The target was a DUF3168 domain-containing protein from Burkholderiales.

Target sequence: MASAESVTYGALKALAGGRVYPDVAPASPVKPYIVYQSVGGTDETTFDGADTLQNSRMQVSVWSISRSEAASIIKQVRAALTAEPVQGVPIGAPVSVYEDDTKLYGSQQDFSIWYQE

Starting minibinder: SSPKERFKKRVEKRIEKLGRALDKEAREMGLRSKKKREKIIKDLKDALERVANAFSEKKIDEEFKKLKEKYPKYRGFFTQVALLLKKIRKKALQ

Structure prediction before any mutation:
Amino acid sequence: MASAESVTYGALKALAGGRVYPDVAPASPVKPYIVYQSVGGTDETTFDGADTLQNSRMQVSVWSISRSEAASIIKQVRAALTAEPVQGVPIGAPVSVYEDDTKLYGSQQDFSIWYQE
Amino acid sequence: SSPKERFKKRVEKRIEKLGRALDKEAREMGLRSKKKREKIIKDLKDALERVANAFSEKKIDEEFKKLKEKYPKYRGFFTQVALLLKKIRKKALQ
Repeated sequence: MASAESVTYGALKALAGGRVYPDVAPASPVKPYIVYQSVGGTDETTFDGADTLQNSRMQVSVWSISRSEAASIIKQVRAALTAEPVQGVPIGAPVSVYEDDTKLYGSQQDFSIWYQE
Repeated sequence: SSPKERFKKRVEKRIEKLGRALDKEAREMGLRSKKKREKIIKDLKDALERVANAFSEKKIDEEFKKLKEKYPKYRGFFTQVALLLKKIRKKALQ
């Protein structure tokens, strides 16, 4: 049984030194790190009940002390999520952000991920 | 009933729902043209009808390979639909 989060983690778990977190990073995380969070999607239940087709709009954020490192890792994220088995599709372009509270550069990209539970 | 007839019936039950799911995906991906969305959905439904009538894993693979090549933005959806159809076919053989 799969979830959008388990599919995403499985694809990303080797990146950023394994620092890949659902929803929120731990306190004082080692950099760089990746956070992923479902920010939308659809629940498409089939008539047979056990056969489901689900979609998640998965937002992936890379955080680093280096702009170039954040940009490099989001490219690795894109490669991992667009490959088999996930075959996710990027929605729009990566967005550059800066978080003043943490002094970190962020690169964020949404993906359309289809999966079955 | 035969496995072939069970498969056909089960696929046909899902055509409209799968079409609606693809329409929603296309809207969320920013395809604002209704005409273009209708074309993609028609191609999906036509492929599903051909698959329903063929009762063949090979036909599922062929049809969905064509769809992924023609509409690469929706390849994740097409991949999962193809897997779903193979599950339905396997269950129809029981």

Every structure and outcome here was computed, with a prediction rather than an experiment deciding how each design fared.

## Step 1: L18E, M29F, P72A

The variant with L18E, M29F and P72A looked, in the prediction, like a far worse binder than the starting design. In the binder's first helix, L18 had grazed target L53, and M29 had rested against target V89 and I91. P72, in a loop, had no lasting contact. The variant could not be placed reliably on the target. A charge or a rigid ring beside those greasy residues may have fitted badly, and the starting design stayed as the parent sequence.

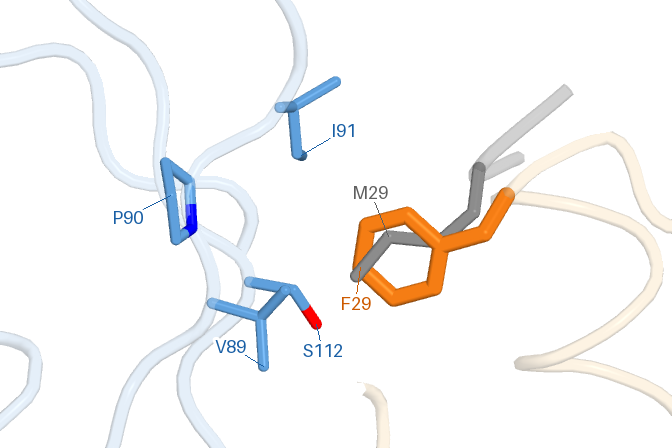
M29F near target V89, I91 and S112, with the old side chain in gray, the new one in orange and target residues in blue. Dashes in these pictures mark polar contacts in a single prediction; the text follows the consensus of the predictions, so the two can differ.

## Step 2: I15R, A21L

After I15R and A21L, both in helix 1, the predicted affinity for the target was higher. Position 15 stayed clear of the target. A21 had lain against target E44, whereas the longer leucine reached target F47, and binder K17 lost its packing against target T45. Leucine against an aromatic ring was a plausible source of the gain, though the changes were not tested apart. Both entered the parent sequence.

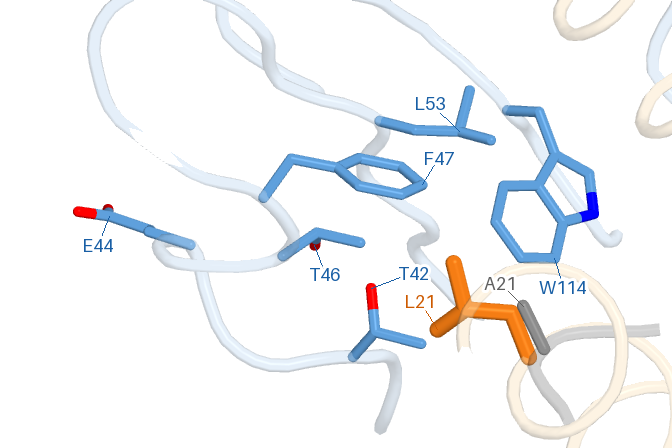
A21L with target E44, F47, L53 and W114.

## Step 3: K13R, L18R, L83E

K13R, L18R and L83E, when placed in the parent sequence, shifted predicted binding sharply for the worse. Position 13 kept its salt bridge with target D48, and position 83, in helix 4, still only brushed target Q116. Position 18 traded packing against target F47 for a salt bridge with target D51. Binder R14 and K17 also let go of F47, and K17 lost its hydrogen bond to the target's T46 backbone. The new charge pair apparently could not repay uncovering that ring, and the changes were dropped.

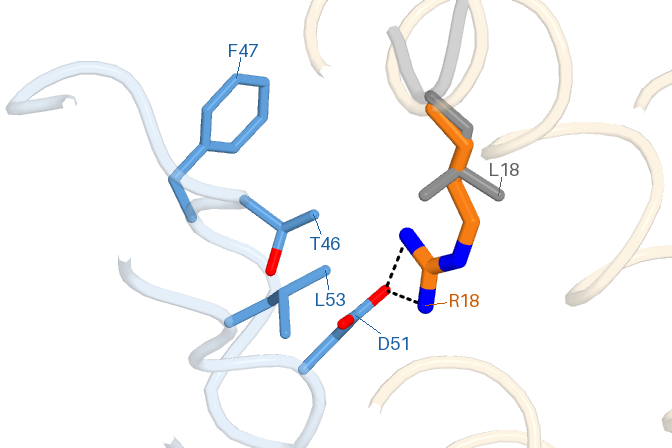
L18R with target F47, D51 and L53.

## Step 4: M29L, K59E

Carrying M29L and K59E, the binder formed a stronger modelled interaction than the parent sequence did. Position 59, in helix 3, stayed off the target. L29 kept target V89 but gave up I91, and binder R75 left V89. Meanwhile, binder L21 settled against target W114, and binder E28 formed a salt bridge with target R57. The benefit may have come from this reseating of helix 1, and both changes were kept.

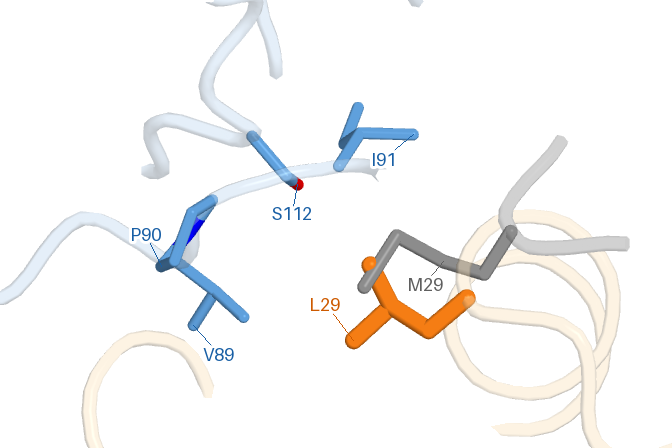
M29L with target V89, P90 and I91.

## Step 5: E28G, F77M

E28G and F77M probably left the binder holding the target less tightly, according to the prediction. Glycine gave up the salt bridge with target R57 and most of the contact with target I91, while M77, in helix 4, still met target W114. Binder L21 came away from W114, and binder K24 from target T42. Glycine offers no side chain and tends to loosen helices, which could explain those losses. Neither change was retained.

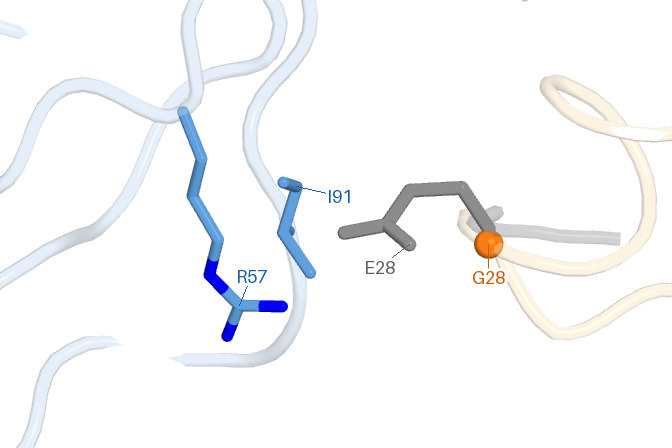
E28G with target R57 and I91.

## Step 6: R14K, E25R, K87W

Introduced into this binder, R14K, E25R and K87W were a major setback for predicted binding. R14 had covered target F47 and paired with target D48 and D51. E25 had hydrogen-bonded to target S112 and W114, and K87, in helix 4, to target Q116. No trustworthy complex emerged for the variant, which was discarded. Replacing the hydrogen-bond acceptor at 25 with a long, positive donor was one likely culprit.

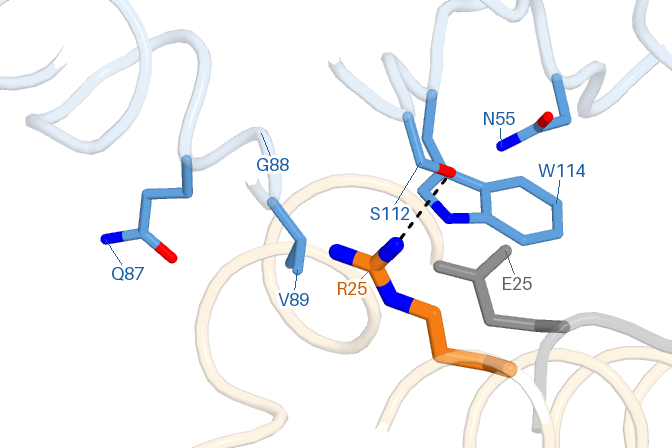
E25R with target N55, S112 and W114.

## Step 7: R14I, L21A

The variant with R14I and L21A looked, computationally, like neither a better nor a worse binder than the parent sequence. I14 kept target F47 covered but lost the salt bridges with target D48 and D51, while binder R10 took up D48. Even the small A21 still touched target W114. Neither arginine at 14 nor leucine at 21 therefore seemed essential here, perhaps because the packing survived. The parent sequence stayed as it was.

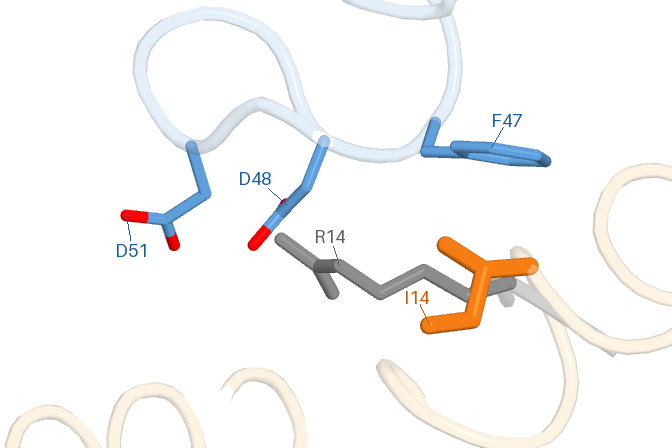
R14I with target F47, D48 and D51.

## Step 8: G76L, I88R

After G76L and I88R, both in helix 4, the predicted affinity was far lower. G76 had just skimmed target Q87 and W114, and I88 had skimmed target D51. The variant had no dependable placement, so contacts could not explain the result. Crowding at 76 or disturbed packing within the binder were possibilities, and both changes were left behind.

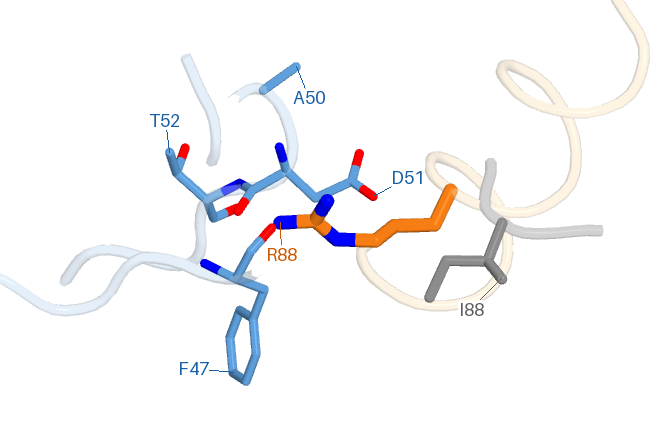
I88R near target F47, D51 and T52, with the variant overlaid on the earlier design's pose.

## Step 9: K13H, V81F

K13H and V81F, when placed in the parent sequence, moved predicted binding unfavorably and were not kept. Histidine, shorter and mostly neutral, lost the lysine's packing and salt bridge with target D48. F81, in helix 4, hardly reached target L53, just like the valine. Binder R10 picked up D48, but binder R14 exchanged its salt bridges for a hydrogen bond to the target's T46 backbone, and binder K17 slid from target F47 to E44. The grip on this acidic loop seemed to have loosened.

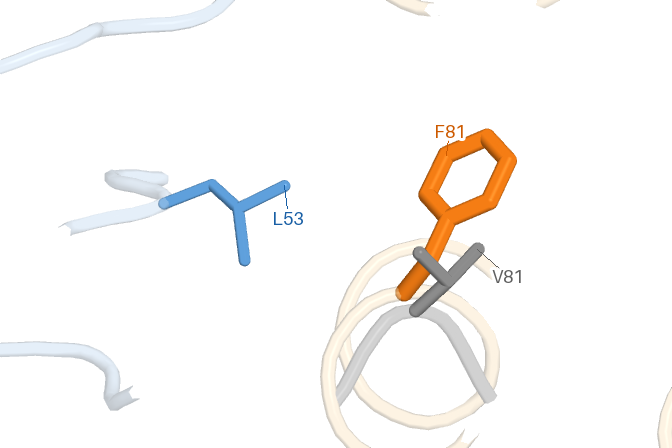
V81F with target L53.

## Step 10: R75N, Q80F

Carrying R75N and Q80F in helix 4, the binder formed a weaker predicted interaction than the parent sequence. N75 still hydrogen-bonded to target Q87 but no longer reached the target's T82 backbone. F80 preserved the packing against target L53, W114 and Y115 but lost the hydrogen bonds with Q116, and binder R14 lost its salt bridge with target D51. Hydrophobic bulk apparently could not replace the polar contacts, and the variant was set aside.

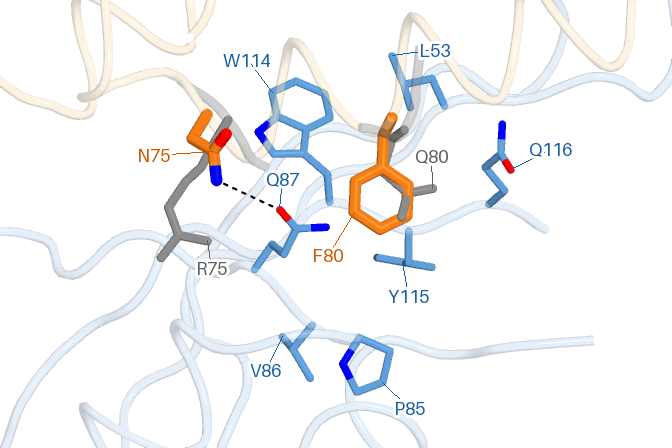
Q80F and R75N with target L53, Q87, W114, Y115 and Q116.

## Step 11: E25R, K87R

By the prediction, E25R and K87R probably left the binder attached far less tightly. E25 had bonded to target S112 and W114, and K87 to target Q116, but the variant found no convincing position and was dropped. Since lysine to arginine is mild, and E25R had also featured in step 6, suspicion fell on the charge reversal at 25, although it was not tested alone.

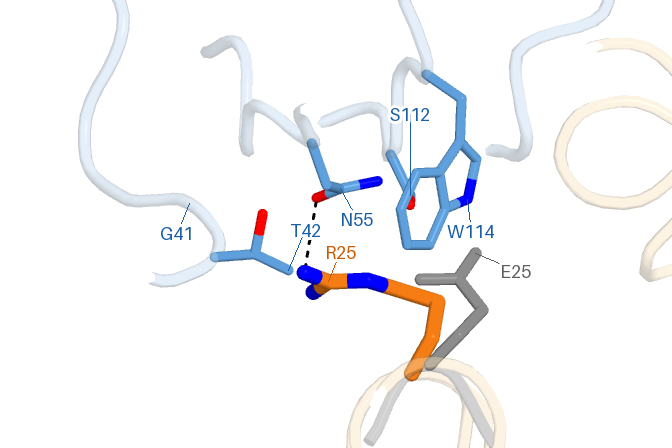
E25R with target T42, N55, S112 and W114.

## Step 12: E25L, E28Q

Introduced into this binder, E25L and E28Q were a setback for modelled binding. L25 still lay against target W114 but could not hydrogen-bond to it or to S112. Q28 kept target I91 and bonded to S112, yet lost the salt bridge with target R57. Binder Q80 gained a backbone bond to target Q116, while binder K87 lost its own bond to that residue. Packing without the carboxylates seemed insufficient, and the glutamates stayed.

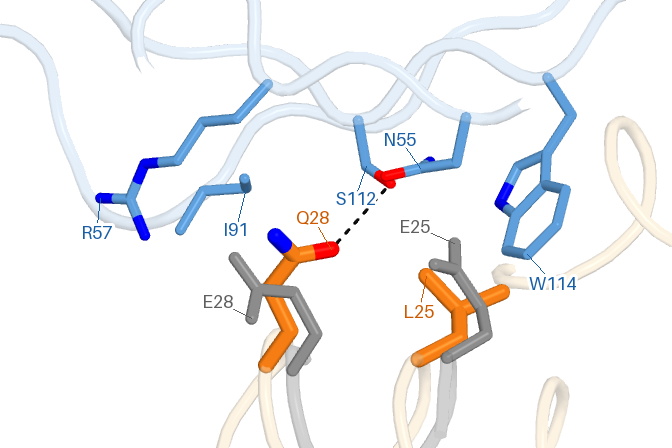
E25L and E28Q with target R57, I91, S112 and W114.

## Step 13: R75A, G76R, L84Q

The variant with R75A, G76R and L84Q looked like a poorer binder in the prediction. A75 lost the bonds to target T82 and Q87, while R76 bonded to Q87 and the backbone of target V86 and W114. Q84 traded packing against target F47 and D51 for a hydrogen bond to D51. Binder L21 and K24 gained contacts around target T42, but binder Q80 left target Y115, and binder K87 left Q116. The new bonds apparently did not offset the losses, and nothing was kept.

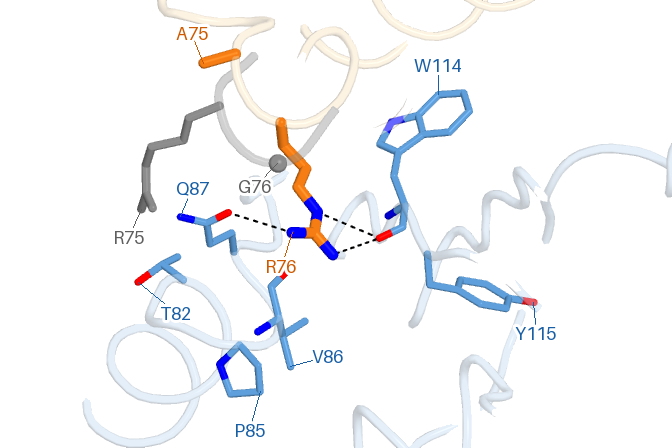
G76R and R75A with target T82, V86, Q87 and W114.

## Step 14: L21I, E28G

After L21I and E28G, the computed affinity was much lower. I21 retained target W114 and added E44, but G28 lost both R57 and I91 on the target. Binder K24 moved from target T42 into a salt bridge with E44. As in step 5, the missing glutamate was a likely cost, perhaps compounded by a beta-branched residue in the same helix. Both changes were discarded.

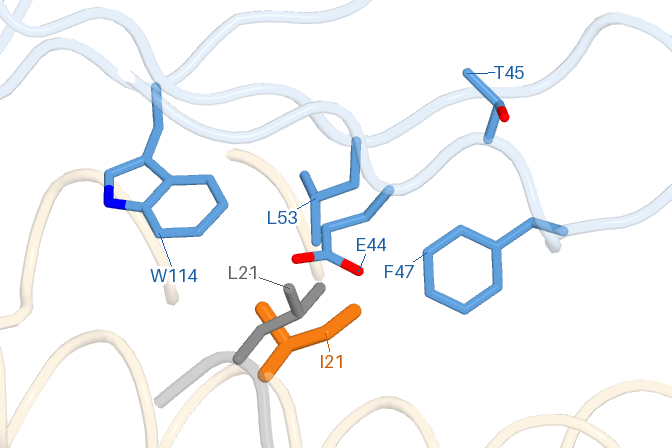
L21I with target E44, F47 and W114.

## Step 15: Q80K, L84V

Q80K and L84V, when placed in the parent sequence, shifted predicted binding unfavorably. K80 bonded to the backbone of target V86 and W114 and stayed against W114, but gave up target L53, Y115 and Q116. The shorter V84 touched Q116 instead of target F47 and D51. Binder K24 again paired with target E44. Helix 4 seemed to fit less fully, so Q80 and L84 remained.

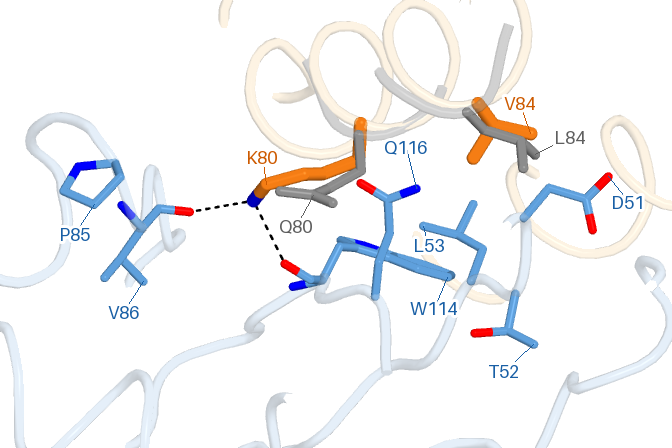
Q80K and L84V with target D51, L53, V86, W114 and Q116.

## Step 16: K17F, L83N

Carrying K17F and L83N, the binder made a weaker modelled interaction than the parent sequence. K17 had lain against target F47 and hydrogen-bonded to the target's T46 backbone, whereas F17 met only target E44. Position 83 remained at the fringe of target Q116. A ring with no hydrogen-bonding group may have suited this loop poorly, and the pair was dropped.

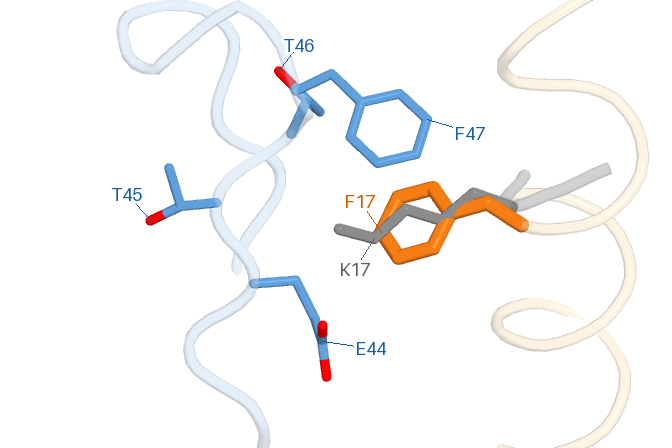
K17F with target E44, T46 and F47.

## Step 17: K13L, E28D, Q80A

K13L, E28D and Q80A probably left the binder much more loosely bound, the prediction indicated. L13 lost target D48, and D28, despite keeping its charge, reached neither target R57 nor I91. A80 retained only a backbone hydrogen bond to target Q116. Binder K17 gained target E44, but binder L21 left target W114, and binder K87 left Q116. The losses likely added up across the interface, and none of the changes survived.

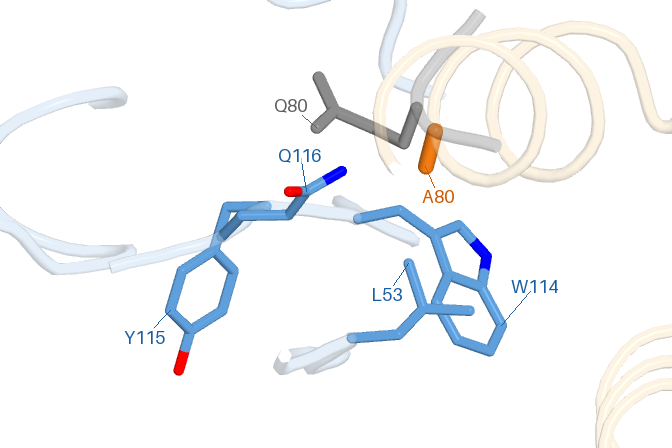
Q80A with target L53, W114, Y115 and Q116.

## Step 18: K9R, K17H, K73L

Introduced into this binder, K9R, K17H and K73L were an improvement for predicted binding. Position 9, in helix 1, stayed off the target, and loop position 73 still only grazed target V89. H17 kept target F47, added E44 and hydrogen-bonded to target T52 instead of T46. Binder R14 swapped its salt bridges for a bond to the target's D51 backbone, while binder L18 and L84 gained packing against target L53 and T52, respectively. Histidine's ability to both pack and bond may have helped, and the changes were kept together.

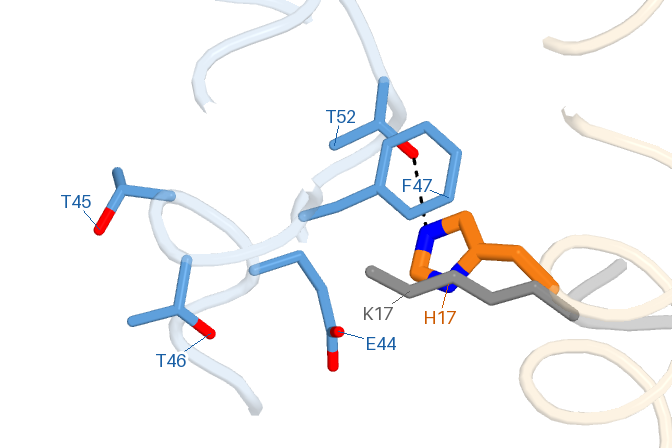
K17H with target E44, T46, F47 and T52.

## The resulting design

The best design carried K9R, I15R, K17H, A21L, M29L, K59E and K73L. It was predicted to bind far better than the start, with a confidently modelled interface.

Final sequence: SSPKERFKRRVEKRREHLGRLLDKEARELGLRSKKKREKIIKDLKDALERVANAFSEKEIDEEFKKLKEKYPLYRGFFTQVALLLKKIRKKALQ

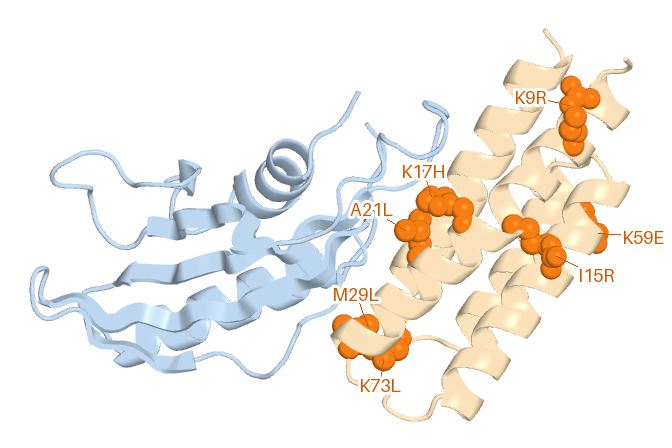
The whole final complex, with the target in pale blue, the binder in pale orange and the side chains that differ from the start as orange spheres.

Because the changes always came in groups, these preferences remained inferences. In binder helix 1, the predictions favored glutamate at 25, bonding to target S112 and W114, and at 28, where it was long enough to reach target R57. They favored a positive residue at 13 for target D48, a side chain covering target F47 at 14, and one that could both pack and hydrogen-bond at 17. Leucines at 18, 21 and 29 met target L53, W114 and V89, though alanine at 21 was tolerated alongside R14I.

In binder helix 4, the predictions favored glutamine at 80, which combined packing against target L53, W114 and Y115 with bonds to Q116. Binder F77 and L84 supplied hydrophobic cover around target L53, while binder R75 and T79 held target T82 and Q87, and binder K87 and K91 paired with target D51.

The predictions argued against reversing the charge at binder position 25, shortening or neutralizing 28, placing a charge at 18, adding bulk at 76, replacing the glutamine at 80, and trading existing packing for an extra salt bridge or hydrogen bond.